# Mutational analysis of a minibinder against an Alcaligenes phage tail assembly chaperone

The target was a phage tail assembly chaperone from Alcaligenes.

Target sequence: MTDKVFSVGDINTRASADRGFDLELEYPRGKPLGVFLTVLGEHSEAVESFETERADKKAEENYEALKSGGSKARSTKEVLAENLDSAVFRVTGWRGLKEEFSKELLRTFLKNNPDFVDQVIAGSRNRGNFTLA

Starting binder sequence: MSLKEKAYAYFEKYGLYYLKQYLEYRRKAEEDPDNYDYARKARIYYRQFQYVYNDFLYMLKKL

Here is the predicted structure of the unmutated complex.
């Protein structure tokens, strides 16, 4: 049994998500590559703000289209493009690659490796990756 | 047709379809776990459903 009683300030799951965690990429699944991406939690302030702004803008556009009978769901291609954009946004650094981290290189890397997009999003959503400090 | 009726029609057209597709591919993935394409398709259809549902809730809020 721990003797510690938490203070209110000791428990801040958003701060943990804001710091991010180092995700080791796997390829094939189950085989670590030694390549690490620093991934923000989905519940981080930055990711929530980014996703909320995008969702609200699209929802507003779709509502306006509804008035004229032109509302449409996103195509599969649009969903995949949005997943790539989200993964690129959530990654703030890397190690185990030769190149210095940049968002431009990251986008190309993830575009060429679609399974890594899925790994980033899954890692960002897994609350177990974002432990209390 | 009212805006409310148009919003429900939008959800019926896209939301219920994507939910049905998600459930079908989730079932296929459970029956054939070695076929990773089923699990991947299920995730995409669920995401499409989530977008449609979010837009639907936004439409209802505006009405």
């Amino acid at each position: 049994m721990t003797d510690k009683v938490f203070s209110v300030g000791d428990i801040n799951t958003r701060a943990s998500a804001d710091r991010g965690f180092d995700l080791e990429l796997e390829y094939p699944r189950g085989k670590p590559l030694g390549v690490f991406l620093t991934v923000l939690g989905e519940h981080s302030e930055a990711v929530e703000s980014f996703e909320t702004e995008r969702a609200d803008k699209k929802a507003e556009e779709n509502y306006e289209a509804l008035k004229s009978g032109g509302s449409k769901a996103r195509s599969t291609k649009e969903v995949l493009a949005e997943n790539l954009d989200s993964a690129v946004f959530r990654v703030t650094g890397w190690r185990g690659l030769k190149e210095e981290f940049s968002k431009e290189l990251l986008r190309t890397f993830l575009k060429n490796n679609p399974d890594f997009v899925d790994q980033v999003i899954a890692g960002s959503r897994n609350r177990g990756n974002f432990t209390l400090a | 047709m009212s805006l409310k009726e148009k919003a429900y029609a939008y959800f019926e057209k896209y939301g219920l379809y994507y939910l049905k597709q998600y459930l079908e591919y989730r079932r296929k993935a459970e029956e054939d776990p070695d076929n990773y394409d089923y699990a991947r398709k299920a995730r995409i259809y669920y995401r499409q459903f989530q977008y449609v549902y979010n837009d639907f809730l936004y439409m209802l809020k505006k009405l």

All structures and binding effects described here were predicted by computation, and none was measured in the laboratory.

## Design 1: Asn54Tyr

Asn54Tyr, in the binder's second helix, was predicted to give a better binder than the starting sequence. The asparagine had made no stable contact with the target, whereas the tyrosine packed against target Ala55 and Ala59 and hydrogen-bonded to Asp56. Small alanines leave room for a ring to lie against a helix, and the gain probably came from covering this surface while also reaching a polar partner. This design became the parent sequence.

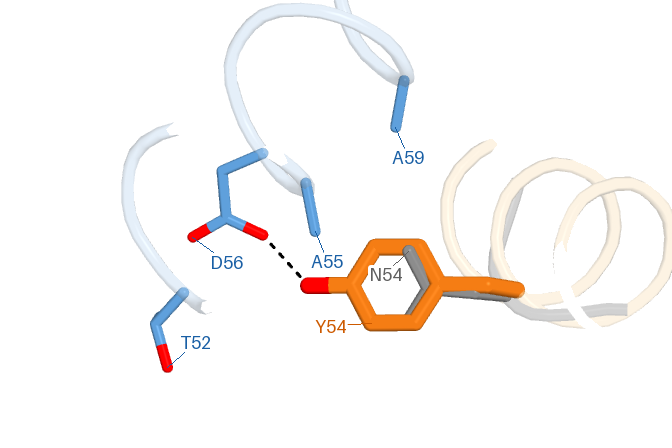
Asn54Tyr beside target Ala55, Asp56 and Ala59, with the old side chain in gray, the new one in orange and target residues in blue. These views use one predicted model apiece and draw its polar contacts as dashes; the text counts only contacts that most of the models share.

## Design 2: Tyr10Phe

With Tyr10Phe, in the first helix, predicted affinity stayed about level. Removing the hydroxyl eliminated a hydrogen bond to target Asn62, but the ring still rested against Ser71 and Lys72 in a target loop. The hydrogen bond therefore seemed to contribute little by itself. The parent sequence was retained.

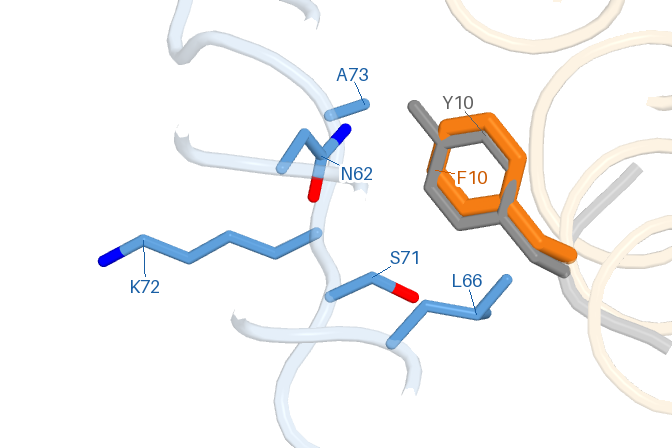
Tyr10Phe with target Asn62, Ser71 and Lys72.

## Design 3: Arg40Met, Tyr54Pro and Asp55Leu

When Arg40Met, Tyr54Pro and Asp55Leu were applied to the second helix, predicted binding weakened sharply. No reliable binding arrangement emerged. In the parent sequence, Arg40 had only grazed target Leu80, but Tyr54 had covered the alanine patch, and Asp55 had formed a hydrogen bond to target Asn62 and a salt bridge to Arg74. Proline tends to disrupt a helix and leucine cannot make those polar interactions, so either could have been responsible. The mutations were discarded.

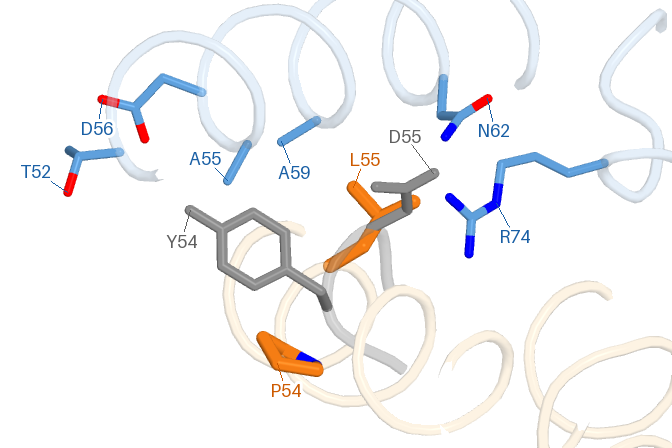
Asp55Leu and Tyr54Pro with target Ala55, Asp56, Ala59, Asn62 and Arg74.

## Design 4: Gln48Met

Introduced into the second helix, Gln48Met impaired predicted binding. The glutamine had hydrogen-bonded to target Thr76 and to the backbone of Arg74, while methionine merely lay against Ser75 and Thr76. An exposed loop backbone offers polar groups that an amide can satisfy, and nonpolar contact was apparently a poor substitute. Gln48 was kept.

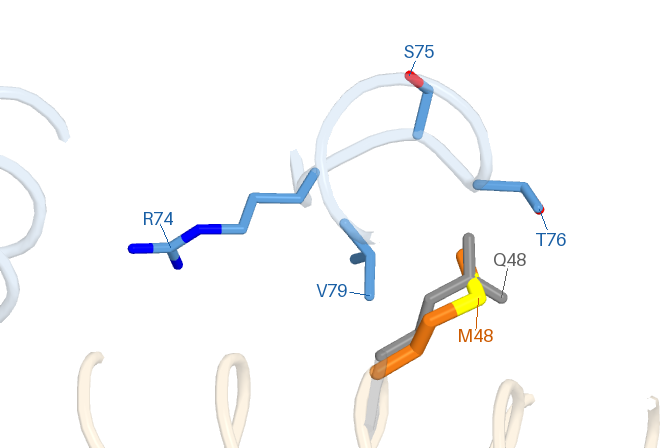
Gln48Met with target Arg74, Ser75 and Thr76.

## Design 5: Arg47Met

The computed binding outlook for Arg47Met, also in the second helix, was favorable. Arginine had packed against target Val79 but brought its positive charge close to target Arg125. Methionine preserved the Val79 contact and added packing against Asn83. An uncharged side chain probably suited the site because it relieved the repulsion while still covering the valine. This design became the parent sequence.

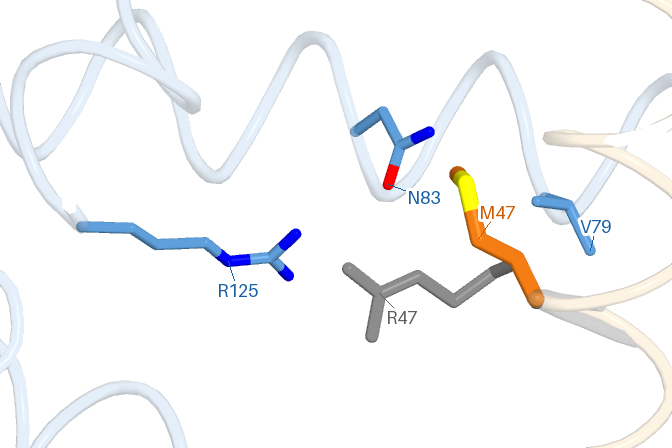
Arg47Met with target Val79, Asn83 and Arg125.

## Design 6: Tyr10Ala, Tyr51Ser and Asp55Arg

Tyr10Ala, Tyr51Ser and Asp55Arg together were predicted to give a far poorer binder than the parent sequence. The complex could not be modelled with confidence. Binder Tyr10 had rested on the target loop, and Tyr51 had packed against target Arg74 and Val79 while hydrogen-bonding to Glu82. The design removed both rings and put a positive charge where Asp55 had paired with target Arg74. Each was a plausible cause, and none was carried forward.

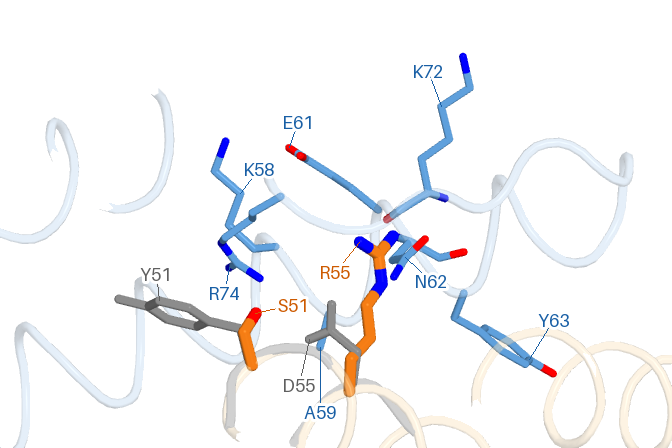
Asp55Arg and Tyr51Ser, laid onto the pose of the parent sequence, with target Ala59, Asn62 and Arg74.

## Design 7: Leu3Glu

Predicted affinity worsened with Leu3Glu, near the start of the first helix. Leucine had packed against target Tyr63, Leu66 and Lys67. Glutamate exchanged this packing for a hydrogen bond to Tyr63, and binder Lys6 gained one to the backbone of target Lys67. The new bonds apparently did not compensate for uncovering a largely hydrophobic patch, and Leu3 was retained.

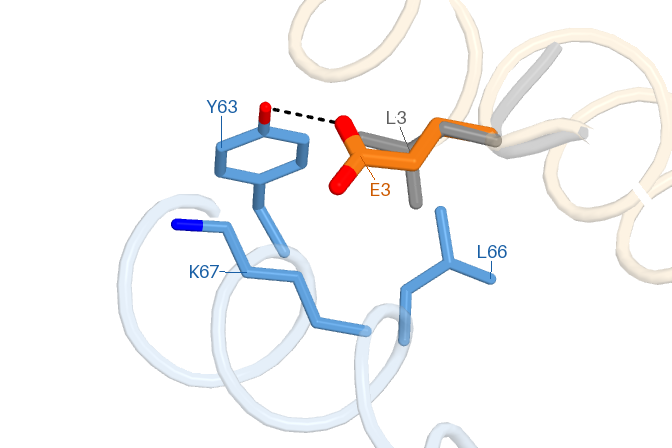
Leu3Glu with target Tyr63, Leu66 and Lys67.

## Design 8: Leu3Lys, Ala7Val and Lys62Arg

With Leu3Lys, Ala7Val and Lys62Arg, binding was expected to weaken greatly. Binder Lys3 only brushed target Tyr63 and Lys67, although Val7 packed against Leu66 more fully than alanine had. Binder Arg62 preserved the lysine's salt bridge to target Glu60 and its packing on Tyr63. Elsewhere, binder Tyr10 lost its contacts with target Asn62 and Lys72, and Tyr58 came away from Tyr63. Losing the leucine was a likely contributor, given Design 7, but the effects could not be separated. The parent sequence stood.

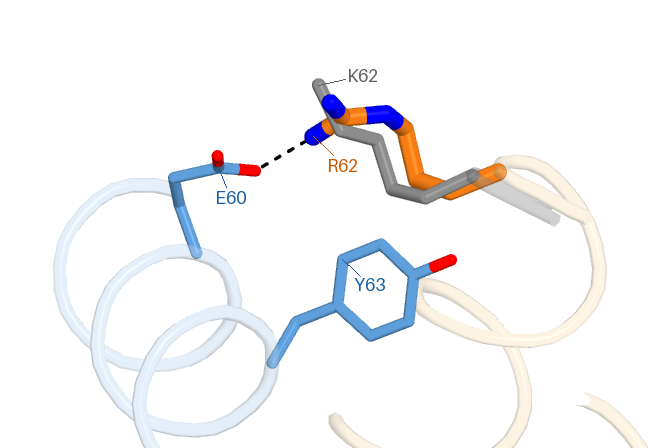
Lys62Arg with target Glu60 and Tyr63.

## Design 9: Arg43Trp

Arg43Trp, in the second helix, had little effect on predicted binding. Arginine had made only marginal contact with target Asp118, and tryptophan instead packed against target Arg125. An indole ring can sit favorably against an arginine side chain, but here the contact brought no clear advantage. The mutation was not adopted.

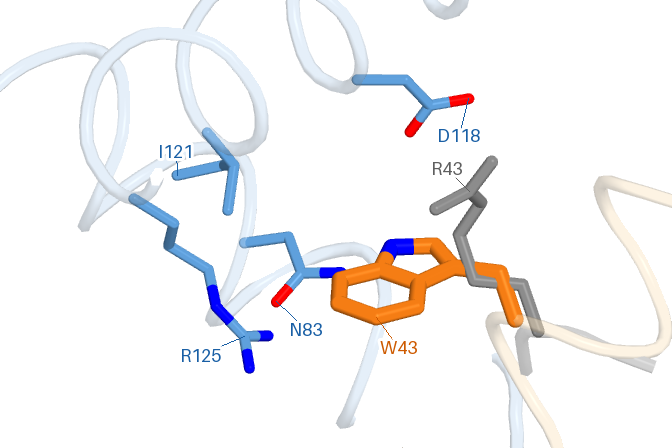
Arg43Trp with target Asp118, Ile121 and Arg125.

## Design 10: Arg40Met

The computed outlook for Arg40Met alone was neutral. In the current parent sequence, Arg40 formed a salt bridge with target Asp118. Methionine found no lasting contact, and binder Gln48 also lost its packing against target Val79. The salt bridge thus appeared dispensable, as exposed ion pairs often are, which suggested that the other mutations had driven the decline in Design 3. Arg40 remained in place.

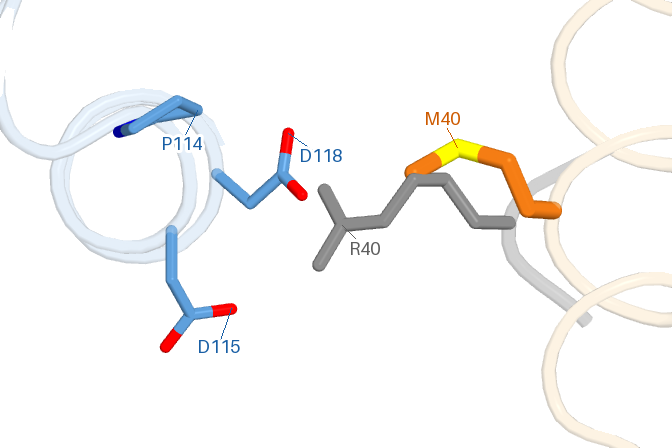
Arg40Met with target Pro114, Asp115 and Asp118.

## Design 11: Leu3Tyr, Ala7Val and Tyr10Phe

Leu3Tyr, Ala7Val and Tyr10Phe, all in the first helix, were predicted to give a poorer binder. Of the leucine's target partners, Tyr3 kept only Lys67. Val7 again packed against target Leu66, but Phe10 only skimmed Asn62 and the loop. Binder Tyr58 and Met59 also lost their packing against target Tyr63 and Leu66, respectively. Because Tyr10Phe alone had been tolerated, the bulkier residues at positions 3 and 7 may have unsettled the fit. The design was set aside.

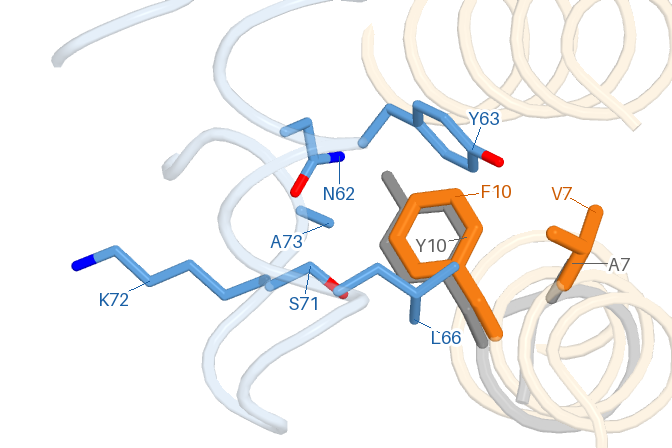
Tyr10Phe and Ala7Val with target Asn62, Leu66, Ser71 and Lys72.

## Design 12: Met59Gln

Predicted affinity fell steeply with Met59Gln, in the second helix. Methionine had packed against target Asn62, Tyr63 and Leu66. Glutamine still reached Tyr63 and Leu66 and hydrogen-bonded to Asn62, but binder Asp55 lost its own bond to that asparagine, and Ile44 lost contact with target Thr76. The large effect of this single mutation suggested a high cost for placing an amide against hydrophobic residues, perhaps compounded by competition for Asn62. Met59 was kept.

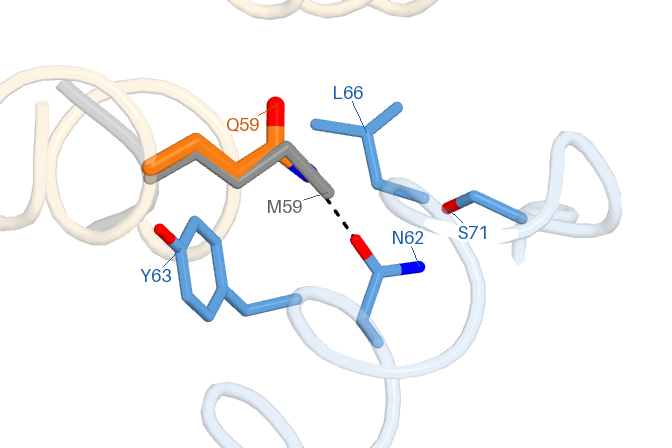
Met59Gln with target Asn62, Tyr63 and Leu66.

## Design 13: Tyr14Leu, Arg40His and Lys62Glu

When Tyr14Leu, Arg40His and Lys62Glu were combined, modelled binding weakened severely. The binder could not be placed reliably on the target. Previously, Tyr14 had lain against target Lys72 and Ala73, while Arg40 and Lys62 had formed salt bridges to Asp118 and Glu60, respectively. As the Arg40 bridge had seemed expendable, the lost ring and the negative charge introduced near Glu60 were the likelier causes. The parent sequence was unchanged.

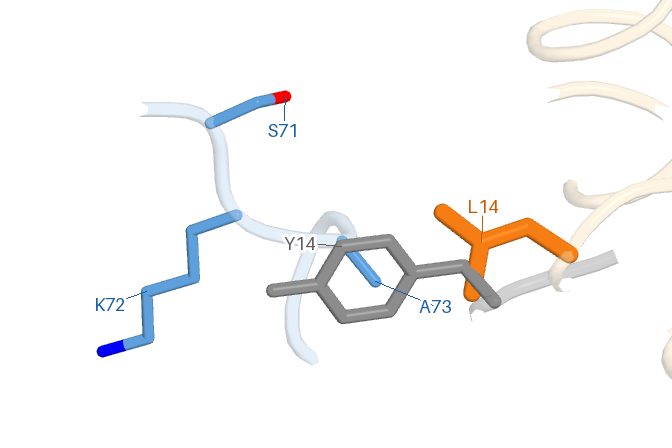
Tyr14Leu with target Ser71, Lys72 and Ala73.

## Design 14: Lys62Tyr

Introduced at the end of the second helix, Lys62Tyr impaired predicted binding. Tyrosine maintained the packing against target Tyr63 but could not replace the salt bridge to Glu60, and binder Tyr58 lost its hydrogen bond to the same glutamate. The positive charge therefore seemed to matter here, and the lysine was retained.

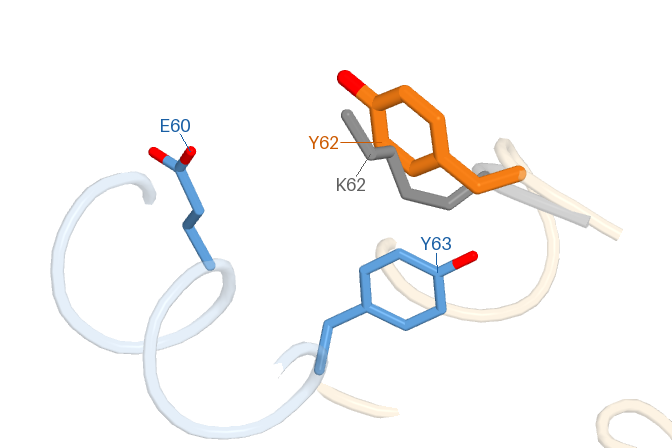
Lys62Tyr with target Glu60 and Tyr63.

## Design 15: Tyr14Glu, Tyr54Phe and Tyr58Trp

The computed outlook for Tyr14Glu, Tyr54Phe and Tyr58Trp was strongly unfavorable. Glu14 kept contact with target Ala73 but not Lys72. Phe54 still covered target Ala55 and Ala59, without the hydrogen bond to Asp56. Trp58 packed against target Ala59, Glu60 and Tyr63, but lost the Asp56 contact and the hydrogen bond to Glu60, and the salt bridge from binder Lys62 also disappeared. Leaving these target carboxylates without their partners may have been costly, although no mutation was isolated. All were discarded.

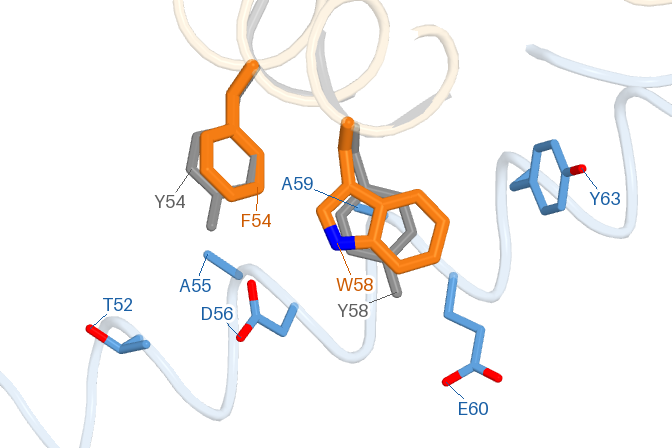
Tyr58Trp and Tyr54Phe with target Ala55, Asp56, Ala59, Glu60 and Tyr63.

## Design 16: Ala7Gly, Val52Ile and Lys62Asp

Ala7Gly, Val52Ile and Lys62Asp were predicted to give a much poorer binder. No dependable model of the complex was obtained. Binder Ala7 and Val52 had made only light contact with target Leu66 and Ala73, respectively, whereas Lys62 had paired with Glu60. Repulsion between the new aspartate and that glutamate would be consistent with Design 13, though glycine could also have destabilized the first helix. The parent sequence was retained.

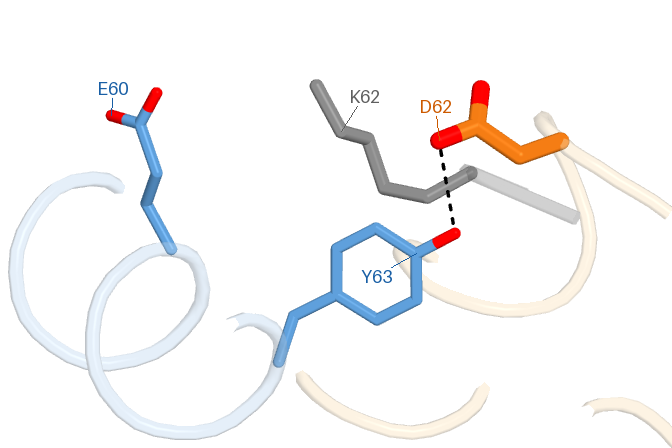
Lys62Asp with target Glu60 and Tyr63.

## Design 17: Tyr25Trp

Predicted affinity was essentially maintained with Tyr25Trp, in the first helix. Neither ring made persistent contact with the target, so the larger side chain presumably had no surface to exploit. The mutation was not adopted.

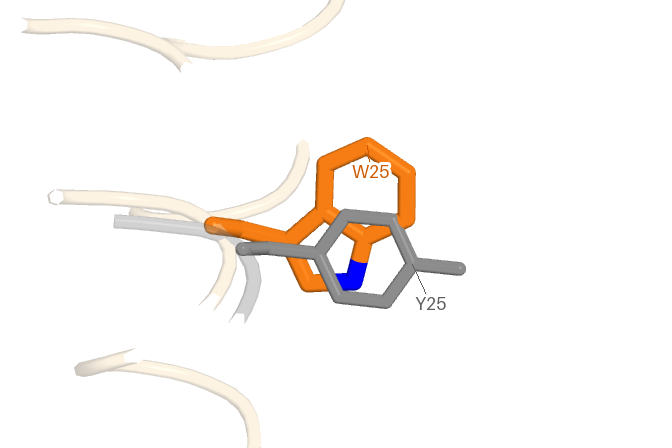
Tyr25Trp, with no target residue close enough to be drawn.

## Design 18: Tyr18Phe, Arg43Trp and Met47Gln

When Tyr18Phe, Arg43Trp and Met47Gln were applied, binding was expected to strengthen. Phe18 packed against target Ala73 as tyrosine had, and Trp43 again lay against Arg125. Gln47 kept the Val79 contact and hydrogen-bonded to target Asn83, while remaining uncharged. Binder Tyr36 gained packing against target Arg29, and Ile44 gained contact with Val79 as Gln48 lost it. Arg43Trp alone had been neutral, so the benefit presumably arose from the other mutations or from the combination. This design became the parent sequence.

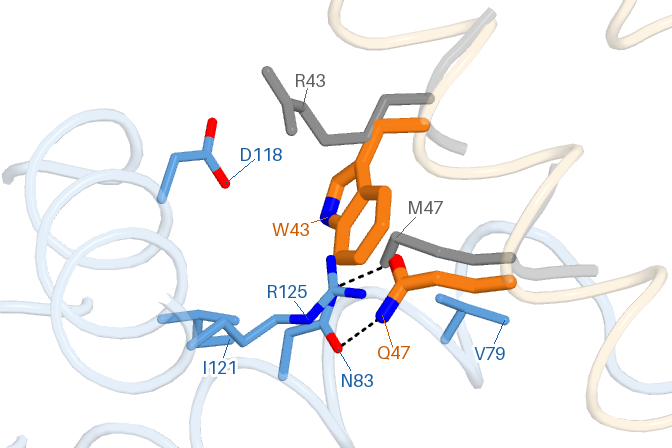
Met47Gln and Arg43Trp with target Val79, Asn83, Asp118 and Arg125.

## Design 19: Tyr36Trp

Tyr36Trp, in the second helix, had no appreciable effect on predicted binding. Both rings packed against Arg29 in a target loop, and the larger one found no additional partner. Either aromatic residue seemed adequate, and Tyr36 was kept.

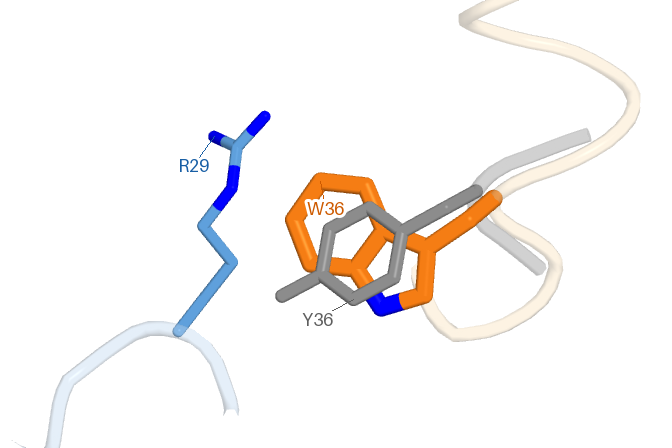
Tyr36Trp with target Arg29.

## The final design

Design 18 was the best overall. It differed from the starting sequence by Tyr18Phe, Arg43Trp, Arg47Gln and Asn54Tyr, and was predicted to bind far better, with a confidently modelled interface.

Final binder sequence: MSLKEKAYAYFEKYGLYFLKQYLEYRRKAEEDPDNYDYARKAWIYYQQFQYVYYDFLYMLKKL

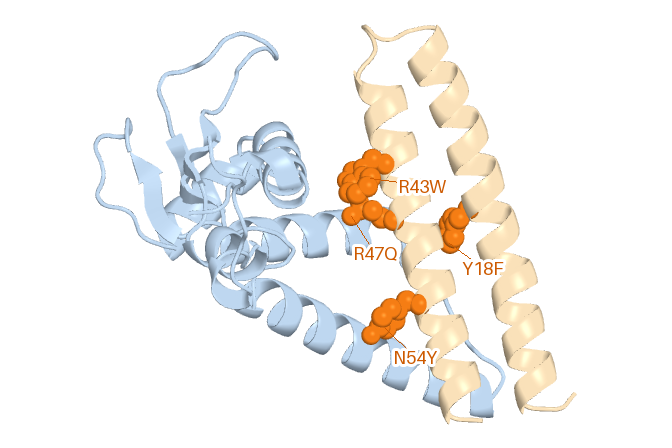
The final complex, with the target in pale blue, the binder in pale orange and the side chains that differ from the starting sequence as orange spheres.

## What the predictions favored

The predictions favored hydrophobic cover for target Tyr63 and Leu66, supplied by binder Leu3 and Met59. Along the same target helix, they favored tyrosines at binder positions 54 and 58, which combined packing around Ala59 with hydrogen bonds to Asp56 and Glu60. Lysine at position 62 complemented Glu60.

Around the target loop from Ser71 to Arg74, the favored designs kept rings at binder positions 10, 14, 18 and 51, an amide at 48 to bond with the backbone, and aspartate at 55 beside target Asn62. Support for positions 14, 51, 55 and 58 came only from contacts and combined mutations, and was less certain. At position 47, near target Val79, Asn83 and Arg125, the predictions preferred uncharged methionine or glutamine. Positions 25, 36, 40 and 43 tolerated the single mutations tried, as did position 10 when its ring was preserved.

The predictions argued against polar replacements for binder Leu3 or Met59, methionine at 48, arginine at 47 and loss of the positive charge at 62. Proline at 54 and acidic residues at 62 appeared only in combinations with much weaker predicted binding. A new hydrogen bond was not sufficient in itself, and the favored designs added such bonds while keeping the target's hydrophobic surfaces covered.